Target, phosphopantetheine adenylyltransferase: MNLNNRMAVCPGSYDPVTNGHLDVIGRAAAIFDEVVVGVVNLPIRKGKTLFTAEERIGFIERATEHLGNVRAEAFSNLLVDFAQDLGAKSIVKGLRAISDFEYELEMHQLNRRQAPDVESVYLMASPQYSFLSSSGVKELATFGGNIQDLVPDYVAARLKEELSR

Starting nanobody (both chains are numbered sequentially): QVQLVESGGGLVQPGGSLRLSCAASGITFSISWAGWYRQAPGKQRELVARSYTPDITIYADSVKGRFTISRDNDKSTVYLQMNSLKPEDTAVYYCNIARTDMFTDPLSESWGQGTQVTVSS

Co-folded model of the target and the binder:
């Protein structure tokens, strides 16, 4: 199968999507003709995420609707199998630091053993988001911190609703 | 490998002040979360304060207005200024340095050995 070198997969948990994620997705969308945001939906993780896969996809779709070439899709198989099923040549992720690279190098080597025709592409994270993750946003929201500029407004509203239950 | 060196604990009277310090090495401190937890005897460890950046911080409700977390990225050091101390603040205080992967999001944490804070009349 000839993989599409103009198509990228941006994988992650996205629980929820943050402005750091969206920065990387947007930059991938400027490089590739099509970007599929792959939302991890593993059965072993059931009940351990704050939002369902459907909710996480909905957040991403709304946040990227201004981009004509981005869509979101859940997956529960191996990342490289998901990319191959889509016909995507590239898996795109953000890097913030050397420790991110060391982990990603291990994952790259595992992925190459399974699918040597799928490439890993890394984009350096914008400095303003270098501290940011979904876990941080959830902790900030739990402690009444300001999350306004860290996630889309509707994600902030849903976080406050979910964490008050 | 990450090394965390805590200092500043001790015995104080109610209403007193202490300043805890934690110097980190072996990690990129400027993009790491730095925080303080505490554990009193027979209780679970609880978050006291966390600094994500010099400007983004959180505090437990029980310490708001009395404790101030700050950080010096150039010295790779996080501080906890503890004012108006109460007997209820008596605990072992632990420095915590944490990092997440932006996309997979599991926390990788390093912990100090702990420093005792005792507030007694």
């Amino acid at each position: 199968m000839n993989l599409n070198n103009r198509m990228a997969v941006c994988p992650g948990s996205y629980d929820p999507v943050t402005n750091g994620h969206l920065d990387v997705i947007g930059r991938a969308a400027a490089i590739f003709d099509e970007v599929v945001v792959g939302v991890v939906n593993l059965p072993i993780r059931k009940g351990k995420t704050l939002f369902t896969a459907e909710e996480r996809i909905g957040f991403i779709e709304r946040a990227t609707e201004h981009l004509g070439n981005v869509r979101a899709e859940a997956f529960s198989n191996l990342l490289v199998d998901f990319a191959q099923d889509l016909g995507a040549k590239s898996i795109v992720k953000g890097l913030r630091a050397i420790s991110d690279f060391e982990y990603e190098l291990e994952m790259h080597q595992l992925n190459r053993r399974q699918a040597p025709d799928v490439e890993s592409v890394y984009l350096m994270a914008s400095p303003q988001y270098s501290f940011l993750s979904s876990s941080g946003v959830k902790e900030l929201a739990t402690f009444g911190g300001n999350i306004q500029d860290l996630v889309p407004d509707y994600v902030a509203a849903r976080l406050k609703e979910e964490l008050s239950r | 490998q990450v090394q965390l060196v805590e200092s500043g604990g001790g015995l104080v009277q109610p209403g007193g002040s202490l300043r805890l310090s934690c110097a980190a090495s072996g990690i990129t401190f400027s993009i790491s979360w730095a925080g303080w937890y505490r554990q009193a005897p027979g209780k679970q460890r609880e978050l006291v304060a966390r600094s994500y950046t010099p400007d983004i911080t959180i505090y437990a409700d029980s310490v708001k207005g009395r404790f101030t977390i700050s950080r010096d990225n150039d010295k790779s050091t996080v501080y906890l200024q503890m004012n108006s101390l109460k007997p209820e603040d008596t605990a072992v205080y632990y420095c915590n340095i944490a990092r997440t992967d932006m996309f997979t999001d599991p926390l990788s944490e390093s912990w100090g050995q702990g420093t005792q804070v005792t507030v007694s009349s």

All structures and binding outcomes here are computed, with no experimental measurements behind them.

## Candidate 1

When Y52Q, R99T and M102S are introduced into the starting nanobody, our first parent, predicted binding is greatly weakened. Y52 normally lies against target F131 and L140 and hydrogen-bonds to E139, R99 bonds to target S99, and M102 rests on target R96. The smaller replacements may leave these sites underfilled, but the model cannot place the variant reliably.

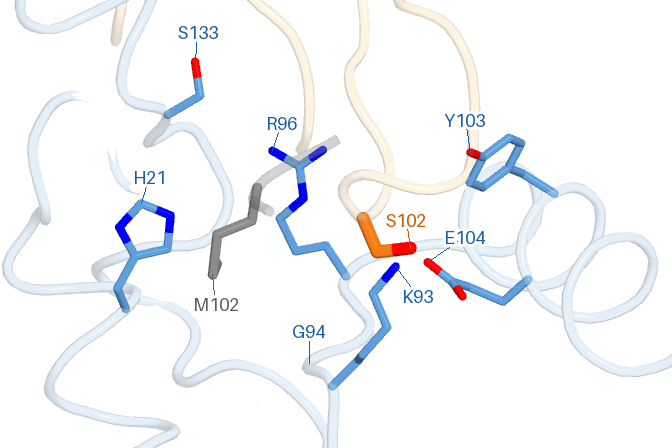
M102S overlaid on the parent's pose near target H21 and R96, with the old side chain gray, the new one orange and target residues blue. These views use one predicted model apiece and draw its polar contacts as dashes; some don't hold up in repeat predictions, and the text doesn't count them.

## Candidate 2

Against the target, Y52R, Y59I and D101E make for a far worse predicted binder. No dependable pose emerges. Arginine could pair with target E139, but gives up the ring that meets F131 and L140. Y59 only grazes target F143, and D101E keeps a negative charge that starts out close to target E104.

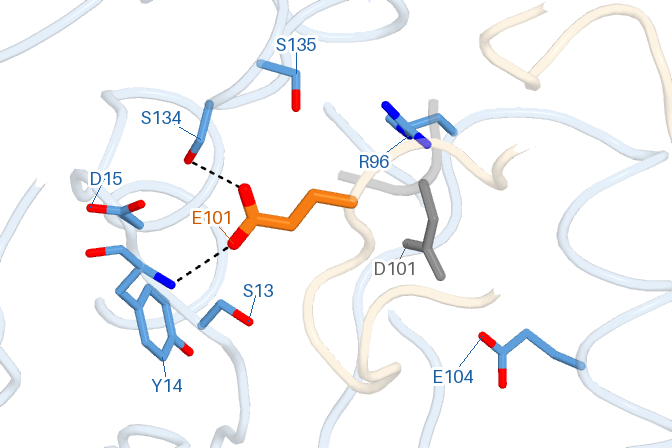
D101E with target D15, R96 and E104.

## Candidate 3

For W33D, the predicted binding outlook is strongly negative. The tryptophan covers target S135 and G136 and hydrogen-bonds to the F131 backbone. Aspartate has neither its broad surface nor its ring NH donor. The new pose is uncertain, but this single mutation points to W33 as an anchor.

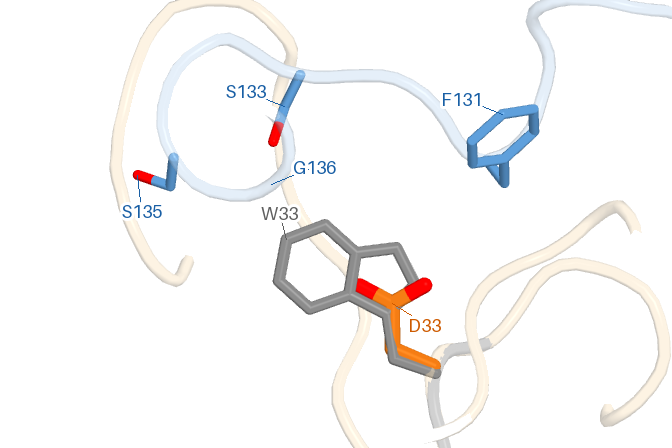
W33D overlaid on the parent's pose, beside target F131, S135 and G136.

## Candidate 4

With R99N, D101E and D105N, the complex is predicted to be looser than the parent's. D105 hydrogen-bonds to target S133 and S135, and a neutral amide may accept those bonds less well. R99's bond to target S99 is also at risk. Without a trustworthy pose, the cause stays open.

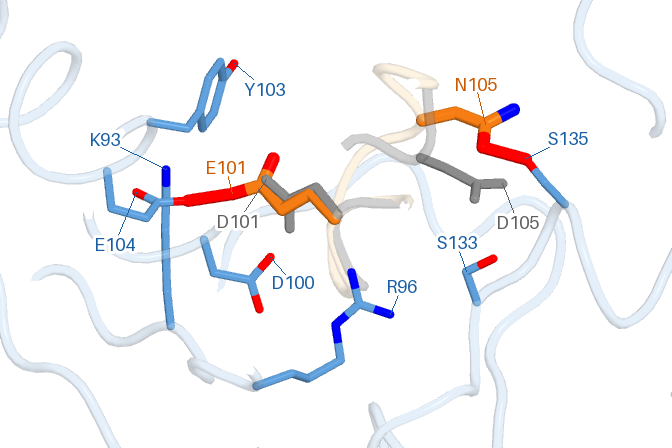
D101E and D105N near target E104, S133 and S135.

## Candidate 5

The Y59M, R99A variant is expected to lose much of its affinity. Alanine cannot make arginine's side-chain hydrogen bond to target S99, while Y59 has little contact to lose. That makes R99A the likelier cause, though it is not tested alone and the binding geometry is unresolved.

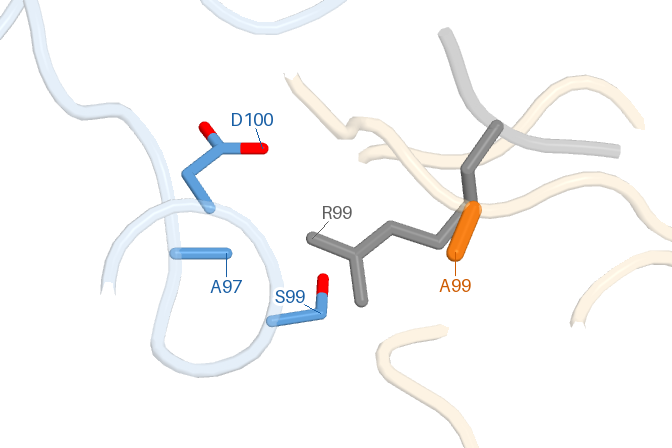
R99A overlaid on the parent's pose, near target A97, S99 and D100.

## Candidate 6

When I31F, T53S and T104D go into the parent, modelled binding drops sharply. I31 sits against target A97 and T53 against F131, while T104 just brushes target S13, K93 and Y103. Added bulk, a missing methyl or a new charge could each disturb the fit, and no clear pose separates them.

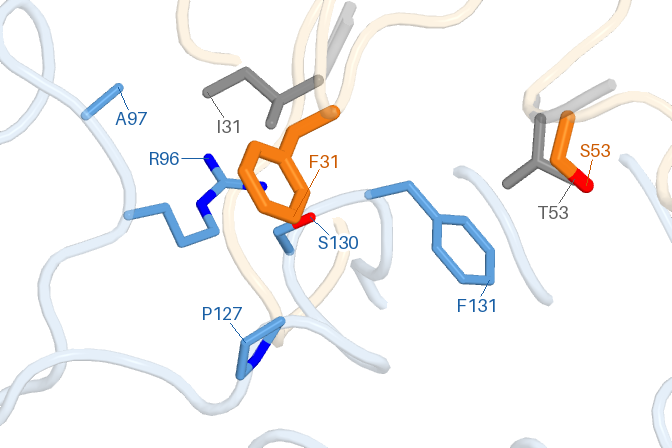
I31F and T53S overlaid on the parent's pose, with target A97 and F131.

## Candidate 7

Y59S, R99W and T100L make for a much poorer predicted binder. T100 hydrogen-bonds to target R96 through its backbone and also bonds to S133. Leucine removes its hydroxyl and tryptophan removes the charge next door, which plausibly suits this polar patch badly. The variant has no settled placement to confirm that.

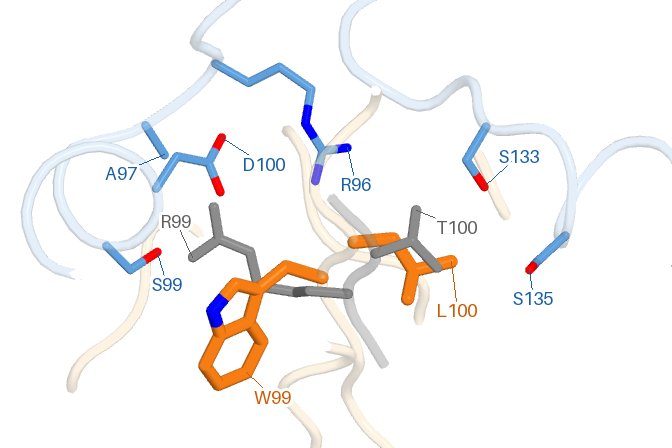
T100L and R99W near target R96, S99 and S133.

## Candidate 8

With T28G and Y59K, the predicted outlook for binding is positive. G28 gains a faint touch on target S99, K59 grazes target F143 as tyrosine did, and binder Y52 loses its packing against L140. These contacts do not explain the gain. Both mutations carry forward into the new parent.

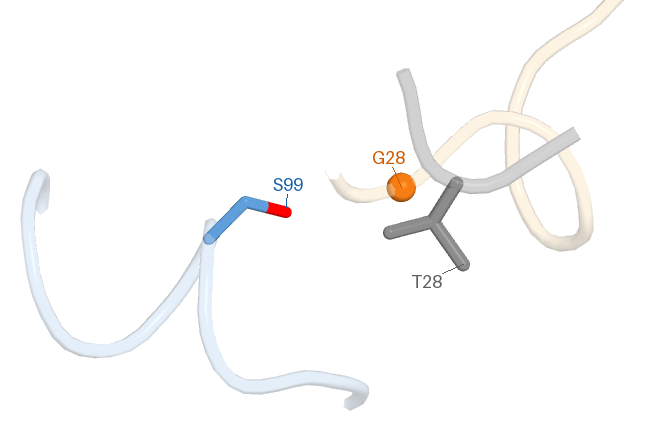
T28G beside target S99.

## Candidate 9

The complex bearing I31M, Y52W and D105P is likely far looser than the parent's. I31 here nestles against target R96, A97 and S130. Tryptophan lacks the hydroxyl that Y52 can offer target E139, and proline lacks the carboxylate that D105 offers S133 and S135. Lost hydrogen bonds are a reasonable guess, since the pose is unreliable.

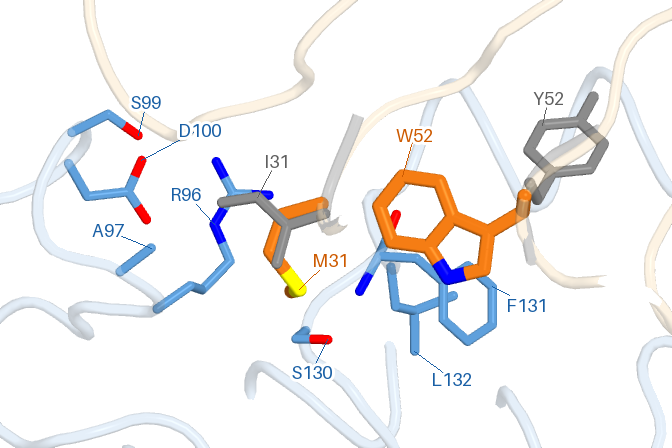
I31M and Y52W overlaid on the parent's pose, near target A97, S130 and F131.

## Candidate 10

The I27N, R50K, T53Y variant is predicted to suffer a large loss of affinity. In the parent, I27 contacts target S99, R50 forms a salt bridge with E139, and T53 meets F131. Lysine keeps the charge but changes its geometry, and tyrosine may crowd F131. The model offers no firm pose to check either idea.

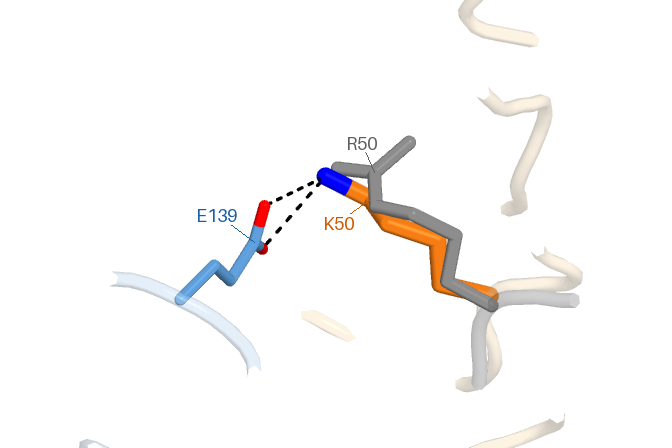
R50K beside target E139.

## Candidate 11

Introducing I27A, R50G and D101E weakens predicted binding severely. Glycine cannot form the salt bridge to target E139, alanine offers less surface to target S99, and glutamate retains the acid that may repel target E104. Any of these could contribute, and the variant's position is undetermined.

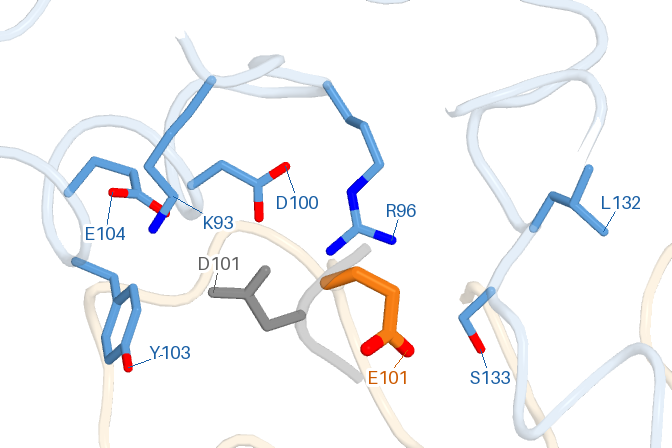
D101E overlaid on the parent's pose, near target R96, D100 and E104.

## Candidate 12

Against the target, P106R makes for a better predicted binder. Proline has no lasting contact, whereas arginine reaches target Y103 and packs against it. Binder D105 also picks up contact with target S134. A long, cationic side chain suits an aromatic ring, so the added contact plausibly explains the gain. R106 stays in the parent.

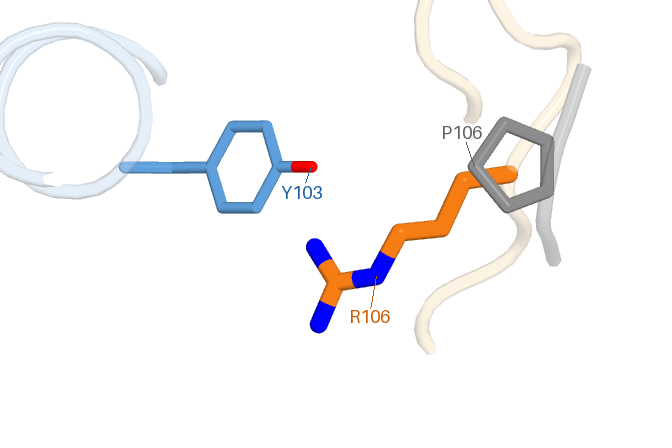
P106R beside target Y103.

## Candidate 13

For G28T, S32Y and F103Y, the computed binding outlook is favorable. Binder Y103 keeps phenylalanine's backbone bond with target S13, and adds another bond to S13 and one to the G94 backbone. Its ring still meets target G12, but trades Y14, V24 and G94 packing for H21 and K93. Y32 only skims target S99, and position 28, restored to threonine, has no persistent contact before or after.

Elsewhere, binder Y52 regains target L140, R99 comes near the like-charged target R96, and D105 loses its contacts with target S133 and S134. The new hydroxyl is an appealing explanation, but F103Y is not isolated. All three mutations carry forward.

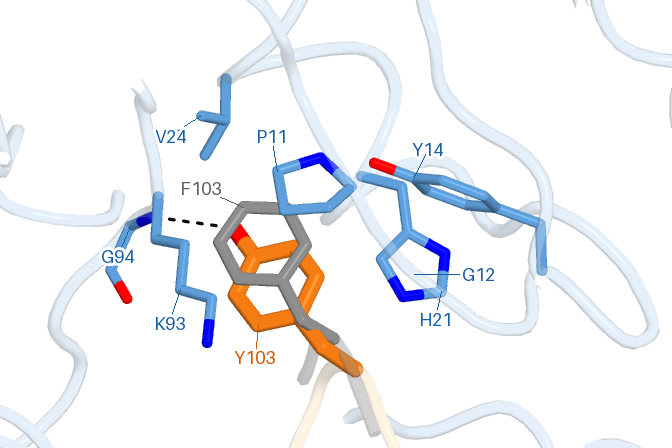
F103Y among target G12, H21, K93 and G94.

## Candidate 14

With T100D, the complex is likely looser than the parent's. The aspartate keeps the hydrogen bonds to target R96 and S133 and adds a salt bridge to R96. Binder Y103 gains target Y14, while binder D105 pairs with target K138 but also approaches the acidic D15. That repulsion, or the cost of stripping water from a new charge, may outweigh the extra salt bridges.

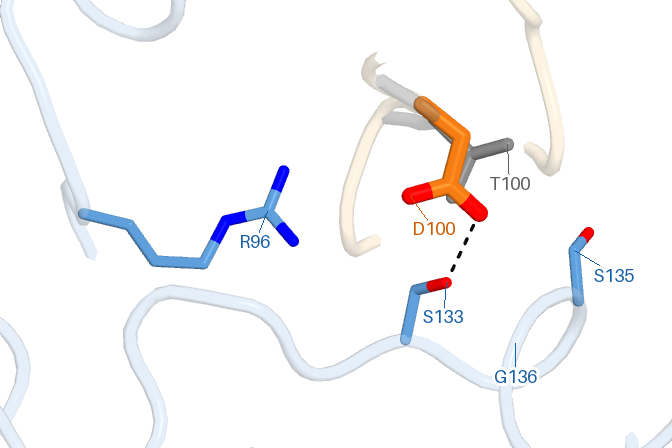
T100D with target R96, S133 and S135.

## Candidate 15

The R50T, Y103N variant is expected to lose a great deal of affinity. T50 hardly reaches target E139, and the salt bridge is gone. N103 keeps target K93 and the G94 bond and adds a bond to E104, but loses G12, H21 and both bonds to S13. Binder M102 trades packing on target H21 for G94 and A125. Both shorter side chains give up interactions, so both may contribute.

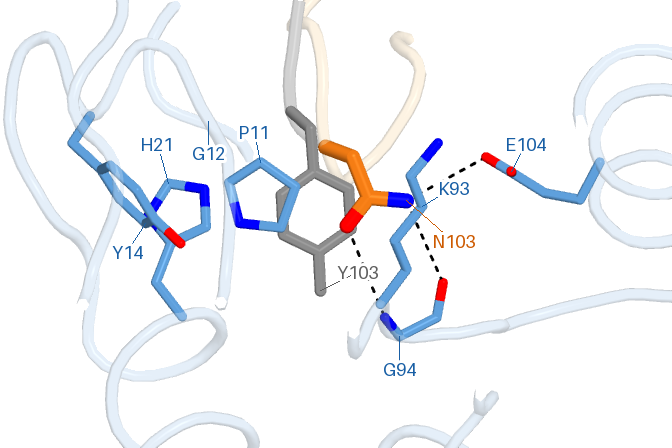
Y103N among target G12, H21, K93, G94 and E104.

## Candidate 16

When I58F, R99Y and M102D are introduced, predicted binding falls steeply. I58 fits against target E139, L140 and F143, where a ring may be too bulky. R99 by now forms a salt bridge with target D100 and bonds to the S130 backbone, and tyrosine cannot supply its charge. Aspartate probably replaces methionine's packing on target G20, H21 and R96 poorly. No credible pose is available to rank these effects.

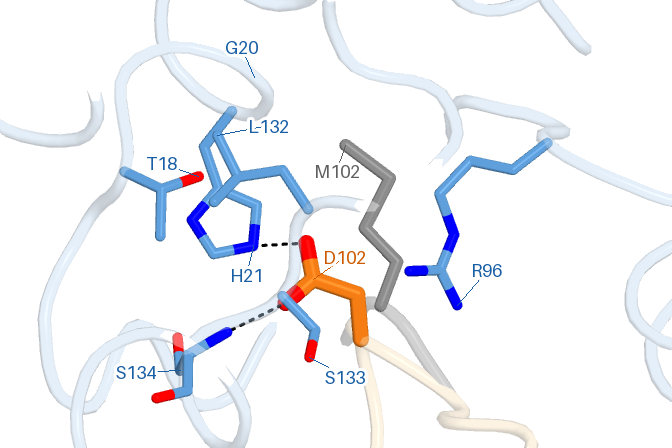
M102D near target G20, H21 and R96.

## Candidate 17

Y32D and R106D make for a far weaker predicted binder. Y32 has only a glancing contact with target S99, but R106 both packs against and hydrogen-bonds to target Y103. Reversing that charge probably costs the interaction, although the mutations come together and the pose is in doubt.

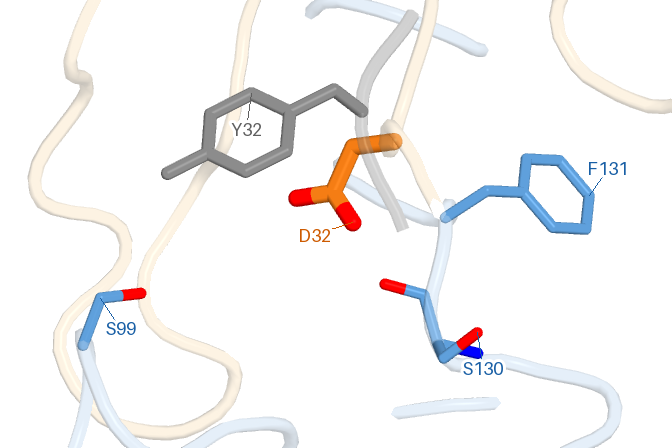
Y32D overlaid on the parent's pose, near target S99, S130 and F131.

## What the target wants

The best design is candidate 13, which differs from the start by S32Y, Y59K, F103Y and P106R. It is predicted to bind far better, with a confidently modelled interface.

Final sequence: QVQLVESGGGLVQPGGSLRLSCAASGITFSIYWAGWYRQAPGKQRELVARSYTPDITIKADSVKGRFTISRDNDKSTVYLQMNSLKPEDTAVYYCNIARTDMYTDRLSESWGQGTQVTVSS

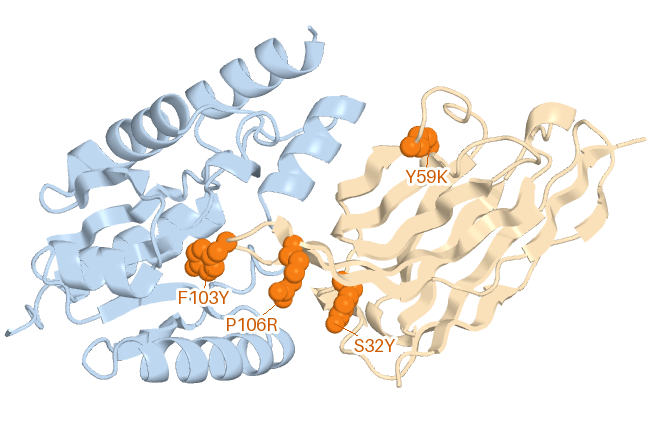
The final complex, with the target pale blue, the binder pale orange and side chains that differ from the start as orange spheres.

The predictions favor a binder that covers target F131, L140 and F143 with nonpolar and aromatic side chains, here L47, Y52, T53, I56 and I58. Binder R50 and Y52 serve target E139 with a salt bridge and a hydrogen bond, and W33 lays a large ring over target S135 and G136.

In CDR3, they favor arginine at 99 for target D100, neutral threonine at 100 for R96 and S133, and methionine at 102 against G20, H21 and R96. An aromatic residue at 103, tyrosine in the best design, fills the site around target G12, S13 and G94. Aspartate at 105 bonds to target S135, and arginine at 106 reaches target Y103.

Single mutations give the firmest guidance: keep W33, use R106, and avoid aspartate at 33 or 100, even where it adds a salt bridge. Shortening R50, R99, M102 or the ring at 103 also looks unfavorable, but that evidence comes only from combinations.